# Tuning a nanobody against a bacterial DUF559 protein

A tryptophan on a beta strand, with aspartates and an arginine nearby, was the landmark of this site on a bacterial DUF559 domain-containing protein. The binder was a 120-residue nanobody (VHH). All structures here were computed, and every verdict on binding came from a prediction about the interface, not a measurement.

Target: MRSTRNHQRERSLRRDQTEAECVLWQHLRDRRLLGRKFRRQHRIGPYFADFACLEAALVIELDGSQHLTQQRHDGARTRFLETQGYRVLRFWNDDVLRETNVVLTAITAALAPHPPLY

Starting nanobody: QVQLVESGGGLVQAGGSLRLSCAASGSTFTLDNMGWYRQAPGKQREVVATSTRNGITAYADSVKGRFTISRDNDKNTVDLQMNNLKPEDTADYYCRAKDLGGRRGSEDYWGQGTQVTVSS

In silico complex, binder last:
Amino acid sequence: MRSTRNHQRERSLRRDQTEAECVLWQHLRDRRLLGRKFRRQHRIGPYFADFACLEAALVIELDGSQHLTQQRHDGARTRFLETQGYRVLRFWNDDVLRETNVVLTAITAALAPHPPLY
Amino acid sequence: QVQLVESGGGLVQAGGSLRLSCAASGSTFTLDNMGWYRQAPGKQREVVATSTRNGITAYADSVKGRFTISRDNDKNTVDLQMNNLKPEDTADYYCRAKDLGGRRGSEDYWGQGTQVTVSS
Repeated sequence: MRSTRNHQRERSLRRDQTEAECVLWQHLRDRRLLGRKFRRQHRIGPYFADFACLEAALVIELDGSQHLTQQRHDGARTRFLETQGYRVLRFWNDDVLRETNVVLTAITAALAPHPPLY
Repeated sequence: QVQLVESGGGLVQAGGSLRLSCAASGSTFTLDNMGWYRQAPGKQREVVATSTRNGITAYADSVKGRFTISRDNDKNTVDLQMNNLKPEDTADYYCRAKDLGGRRGSEDYWGQGTQVTVSS
């Protein structure tokens, strides 16, 4: 009984993670966002970035992706990617699923040139 | 572990302004995303504004141009300046943060909330 409920919850969490990746990819694929090329599961050193735009040195990480077995390394993963020159944007899966426009607005802002500071 | 404490809520007339503040405290942490969410009675919690660690912000369409999120990474605070408030902004407002510094990986934290009531 408890084991069955735990498996159902685990499957639901994994389904949400996979669905969030699919939802976001539909907006990033084929240069659909500002004409920029995104790649899925792109290798950078010992890690695979969920999404990467090499032109903009931008990595996008979805919370929960790859993390069921590697959770205690998220800070090290982020620091490594940043030492390699990437900006790392991380989004909550529920925001990707339910607030997709907000996520896309943030990604679009990261892709656009930063205005001069005065 | 991290504790998030919101402040600044209250009653205000339509057209008025409020500033919400969220302070993170606790032992050894490195905050990634921070954001403000709200929940009106009988509705699902929704995003209001988010800020990445790199300073990239995003807003729900319903608040864009009226609300401004800002962070102070030295003080570990995130604020929400709310201008031109409308009755539909009435809700409980919650601070959310992702901490990357946990022993078991990143952790997702919520504050207890602060009530905003906008009277017509």

Numbering runs sequentially along each chain, with no antibody scheme. Each trial made replacements in the template, the best nanobody up to that point, and was compared with it.

## Trial 1: R96H, G102L, G105A

These CDR3 replacements ranked far worse, and no reliable complex emerged. Binder Arg96 had lain against target Trp92 and formed a salt bridge with Asp94, while the two glycines contributed little contact. Histidine is shorter and mostly uncharged, but stiffening the loop could also have mattered.

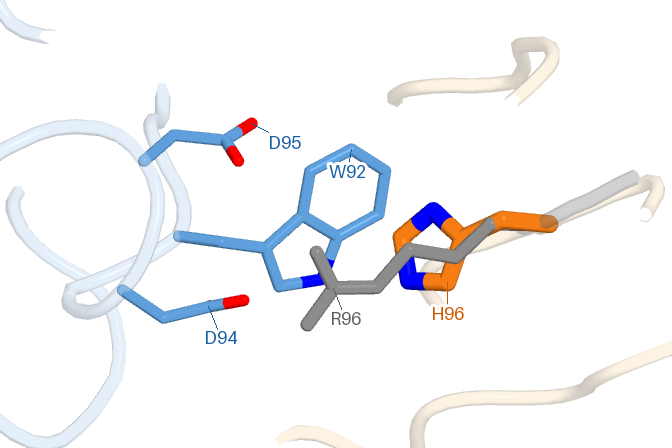
R96H overlaid on the earlier pose near target Trp92, Asp94 and Asp95, with the old side chain gray, the new one orange and target residues blue. Dashes in these pictures mark polar contacts in a single prediction; the description keeps to bonds found in a majority of the models.

## Trial 2: T52S

T52S outperformed the template in silico and took its place. In CDR2, threonine had rested on target Leu89, which serine only grazed. Elsewhere, binder Leu100 gained a backbone hydrogen bond with target Gly75. Dropping a methyl group may have let the nanobody settle differently.

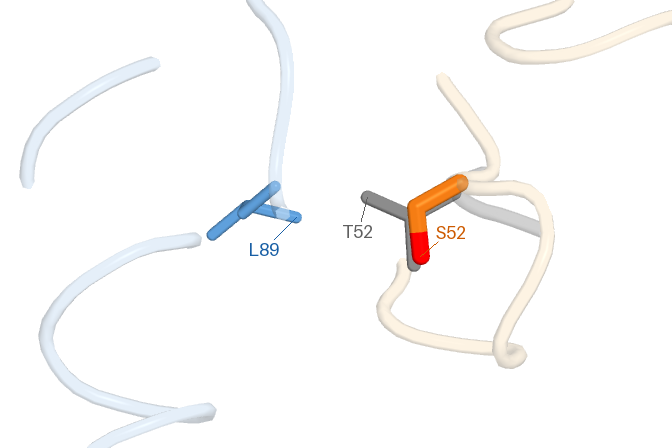
T52S beside target Leu89.

## Trial 3: N33S, I56L, R96L

This combination ranked far worse, with no dependable pose. In CDR1, binder Asn33 had hydrogen-bonded to the backbone of target Arg90, and in CDR2, Ile56 had covered target Leu89, Ala106, Ala109 and Ala110. With binder Arg96 also replaced, the blame could not be divided.

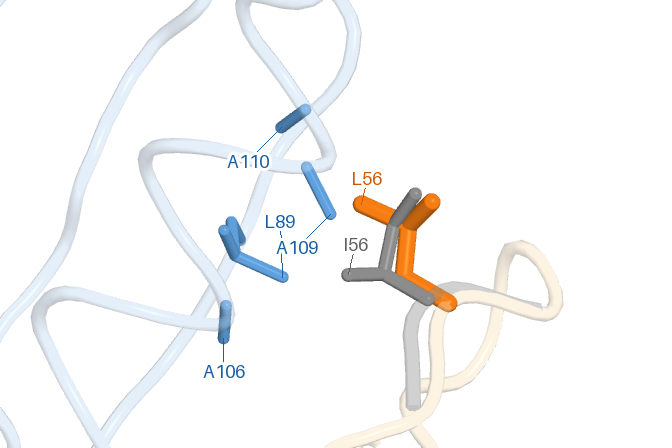
I56L overlaid on the earlier pose among target Leu89, Ala106, Ala109 and Ala110.

## Trial 4: R96L, L100D, R104L

The prediction was strongly deleterious, and the complex could not be placed confidently. Binder Leu100 had leaned on target Thr78 and Arg90, whereas binder Arg104 merely brushed Gln70. Losing leucine's nonpolar surface and the charge at binder position 96 were both plausible causes.

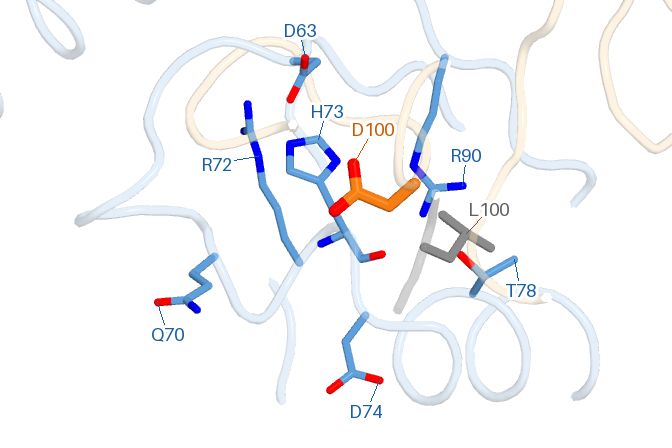
L100D overlaid on the earlier pose near target Asp74, Thr78 and Arg90.

## Trial 5: R103S

R103S was predicted to be neutral, so the template stayed. Neither side chain made lasting contact with the target from this CDR3 position, suggesting that the charge was dispensable.

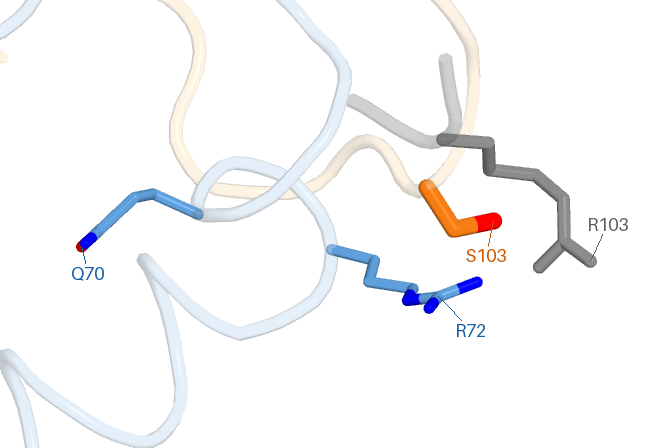
R103S with target Gln70 and Arg72.

## Trial 6: R53I

R53I ranked worse. The CDR2 arginine had formed a salt bridge with target Glu82, while isoleucine found no stable partner. A short hydrocarbon cannot pair with a carboxylate, which probably explained the drop.

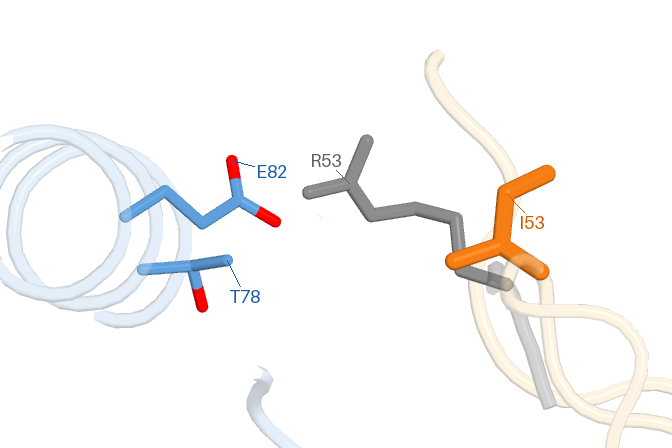
R53I near target Thr78 and Glu82.

## Trial 7: Y59F, R96N, L100D

The variant underperformed badly in silico and gave no trustworthy pose. Binder Tyr59 in CDR2 had only skimmed target Val102. The likelier culprits were the other replacements, which removed the binder's charge beside target Asp94 and its leucine against Thr78.

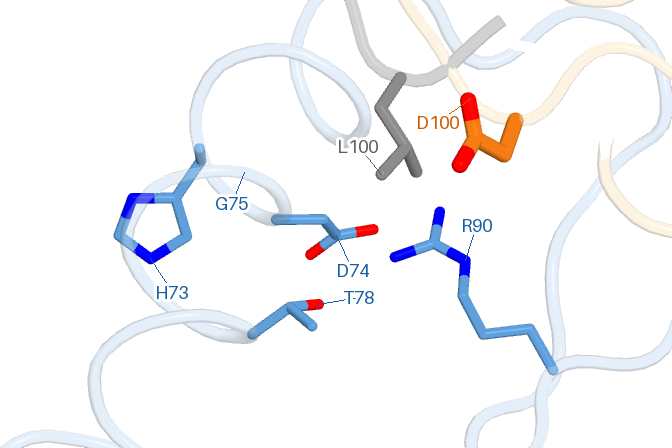
L100D near target Asp74, Gly75, Thr78 and Arg90.

## Trial 8: T50R, R53N, A97L

These ranked far worse, leaving the binding geometry uncertain. Binder Thr50 (CDR2) and Ala97 (CDR3) had sat at the edge of contact with target Asp95 and Trp92, respectively. Larger residues may have crowded those spots, and asparagine could not supply a salt bridge to target Glu82.

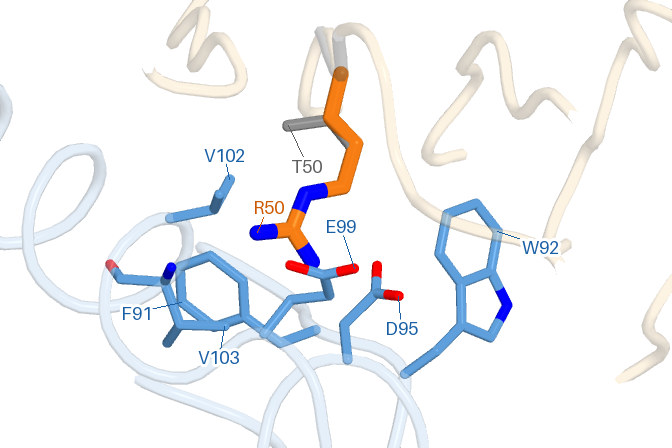
T50R overlaid on the earlier pose near target Trp92, Asp95, Glu99 and Val102.

## Trial 9: R96K

R96K ranked about level and was not kept. Lysine still lay against target Trp92, but the salt bridge to Asp94 disappeared, as did the hydrogen bond from binder Leu100 to target Gly75. A long, positive side chain beside the ring apparently sufficed without that particular bridge.

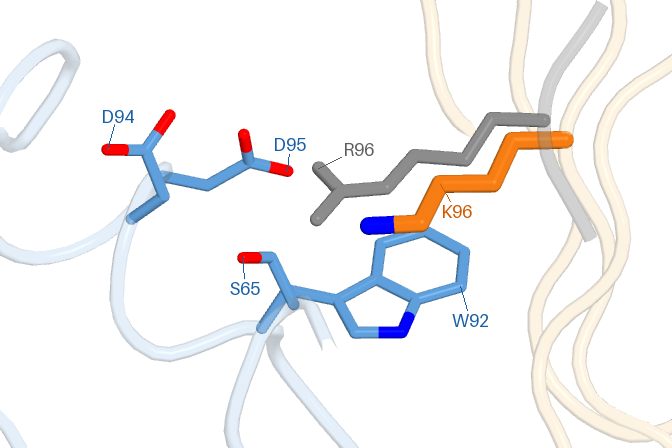
R96K beside target Trp92, Asp94 and Asp95.

## Trial 10: R103P

The ranking hardly moved with R103P, and the template was retained. Like arginine, proline stayed essentially clear of the target. Even a constrained backbone seemed acceptable at this point in CDR3.

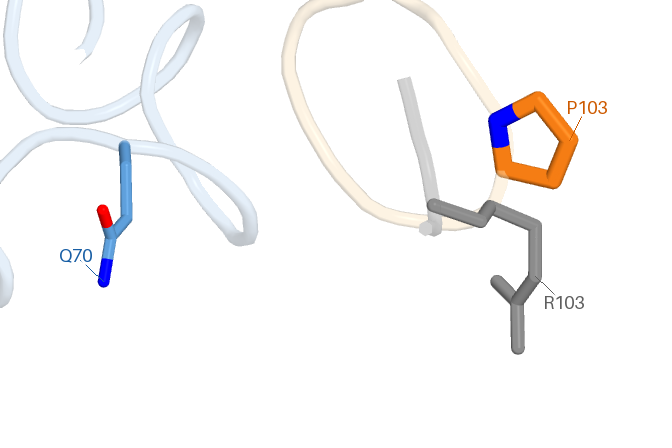
R103P with target Gln70.

## Trial 11: R53F

R53F was predicted to be strongly deleterious. Phenylalanine gave up the salt bridge to target Glu82 and gained nothing steady. Binder Leu100 also lost its hold on target Gly75 and Thr78, and this wider disturbance may explain why the ring fared worse than isoleucine.

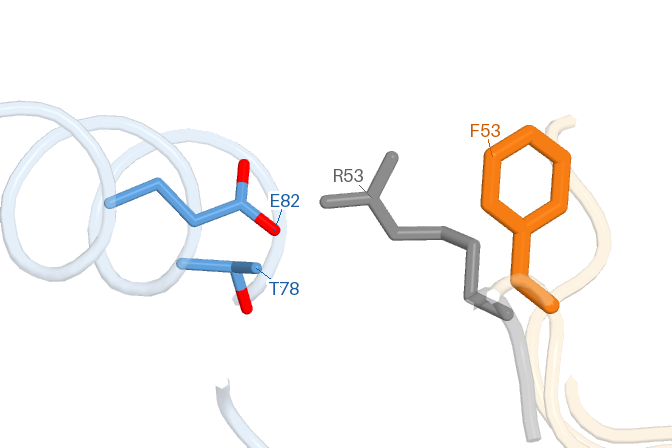
R53F near target Thr78 and Glu82.

## Trial 12: I56L

On its own, I56L ranked far worse. Leucine kept target Leu89, Ala109 and Ala110 but lost Ala106. The isomers differ only in where they branch, so this nonpolar patch appeared to select for shape, although the penalty was large for so small a contact change. This replacement alone could have accounted for trial 3.

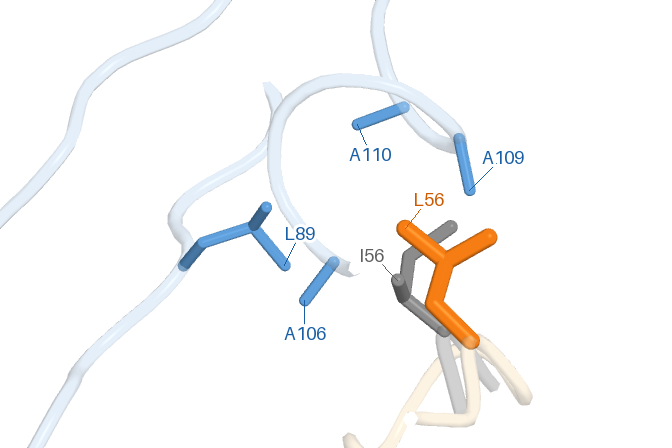
I56L against target Leu89, Ala106, Ala109 and Ala110.

## Trial 13: N33T, G35V, R53K

Together these were predicted to be beneficial, and the variant became the template. Binder Thr33 preserved the hydrogen bond to the target Arg90 backbone, and Lys53 preserved the salt bridge to Glu82. In CDR1, Val35 pressed against target Trp92, which glycine had scarcely reached.

Binder Ser106 gained hydrogen bonding to the target Gln71 backbone, while binder Tyr37 left Trp92 and Leu100 lost its bond to Gly75. Filling space beside the tryptophan was a plausible benefit, but no replacement was isolated.

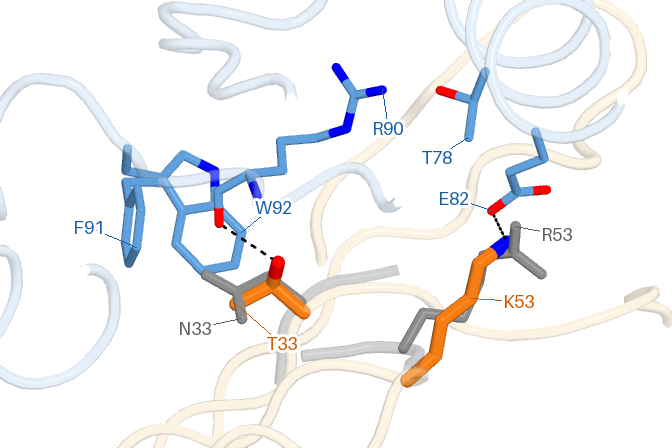
N33T and R53K with target Glu82, Arg90 and Trp92.

## Trial 14: K98D

K98D ranked far below the template, with no credible pose. This CDR3 lysine had formed a salt bridge with target Asp63 and lain along Arg90 and Trp92. Aspartate presumably turned attraction to Asp63 into repulsion while shortening the contact surface.

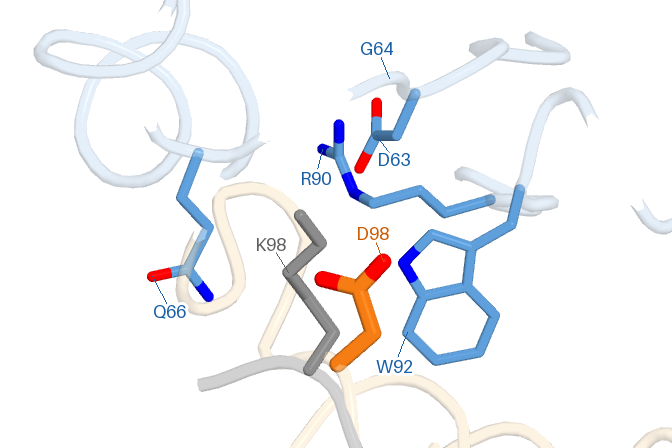
K98D overlaid on the earlier pose near target Asp63, Arg90 and Trp92.

## Trial 15: A58F, R96Y, G105H

This set underperformed heavily in silico, and its placement was unreliable. Binder Ala58 in CDR2 had fitted against the target helix at Thr105 and Ala106, where a ring might not have had room. The binder also lost its charge at position 96 and a flexible glycine, so the cause remained open.

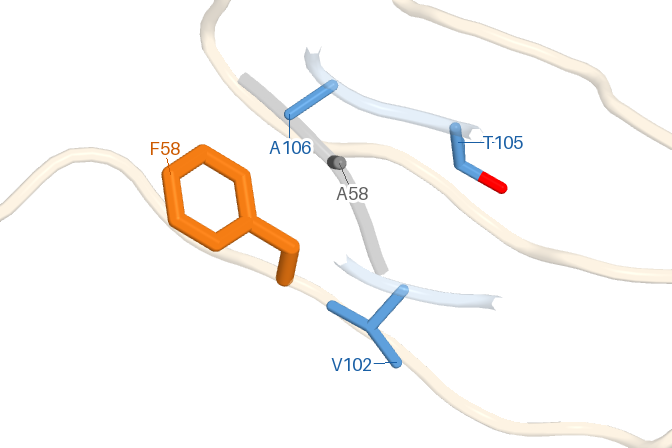
A58F near target Val102, Thr105 and Ala106.

## Trial 16: T33N, L100F, R104D

The variant ranked worse, and its pose shifted. Binder Asn33 matched threonine's contacts, while Asp104 lost a marginal brush with target Arg72. Phe100 kept target Arg90 but traded Asp74 and Thr78 for Asp63.

Binder Lys53 lost its bridge to target Glu82, and binder Ile56 and Lys98 slipped off Ala109 and Arg90, respectively. The bulkier ring may have driven the movement, but it was not tested alone.

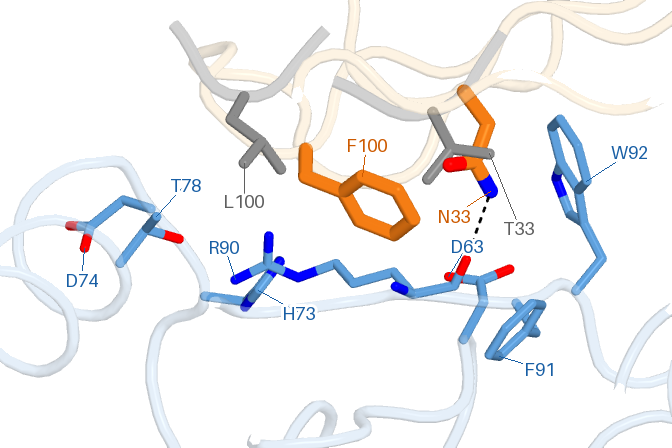
L100F and T33N with target Asp63, Asp74, Thr78, Arg90 and Trp92.

## Trial 17: N54V

N54V came out neutral in the prediction and was set aside. In CDR2, asparagine had only grazed target Arg87 and Val88, whereas valine settled against Arg87. The added contact brought no evident gain.

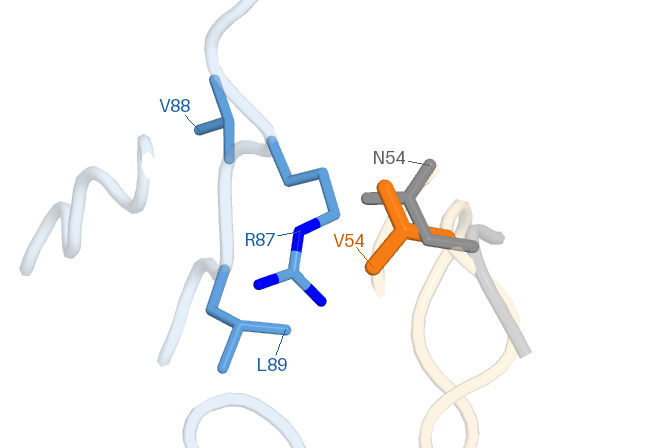
N54V beside target Arg87, Val88 and Leu89.

## Trial 18: D32G, A97L, G105L

These replacements ranked far worse and produced no convincing complex. D32G removed the CDR1 carboxylate that had paired with target Arg90. The leucines added bulk where small binder residues had just reached target Trp92, Gln71 and Arg72. Either lost charge or crowding could have been responsible.

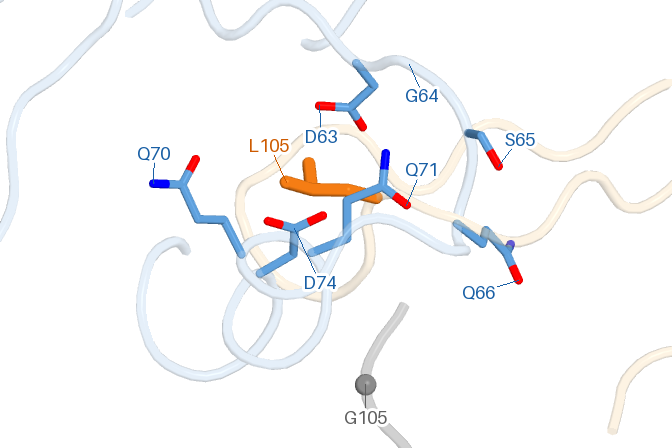
G105L overlaid on the earlier pose near target Gln66, Gln70, Gln71 and Asp74.

## What this target wants from a binder

The best design came from trial 13 and carried N33T, G35V, T52S and R53K. It ranked far better than the start, with a confidently predicted interface.

Final nanobody: QVQLVESGGGLVQAGGSLRLSCAASGSTFTLDTMVWYRQAPGKQREVVATSSKNGITAYADSVKGRFTISRDNDKNTVDLQMNNLKPEDTADYYCRAKDLGGRRGSEDYWGQGTQVTVSS

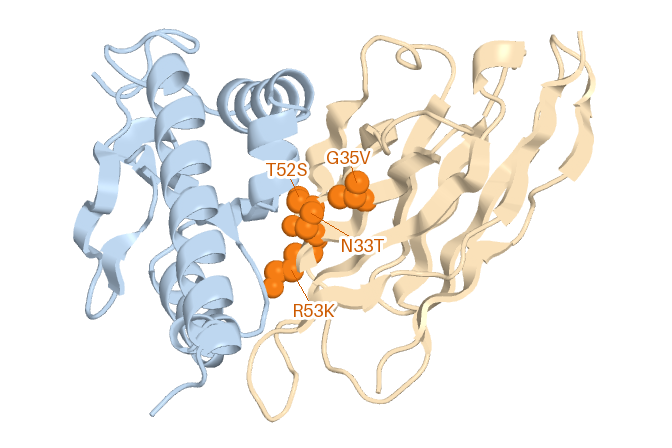
The final complex, with the target pale blue, the binder pale orange and side chains that differ from the start as orange spheres.

The predictions favored surrounding target Trp92, here with binder Thr33, Val35, Arg96, Lys98 and Asp108. They also favored long, positive side chains facing the target's acids: arginine or lysine at binder 53 for Glu82, either at 96 near Asp94, and lysine at 98 for Asp63. Target Arg90 took a salt bridge from binder Asp32 and a backbone hydrogen bond from Thr33, though neither was tested alone.

Among nonpolar contacts, the models preferred isoleucine at binder 56 on the target's Leu89 and alanine patch, and a small serine at 52. Binder Ala58 and Leu100 looked worth keeping, although the evidence came only from combined replacements. Binder 54 and 103 tolerated the changes tried.

The clearest things to avoid, by these predictions, were hydrophobic residues at binder 53, leucine at 56 and an acid at 98. Every variant without a positive residue at 96, or with a larger residue at 97 or 105, also ranked far worse, but always alongside other changes.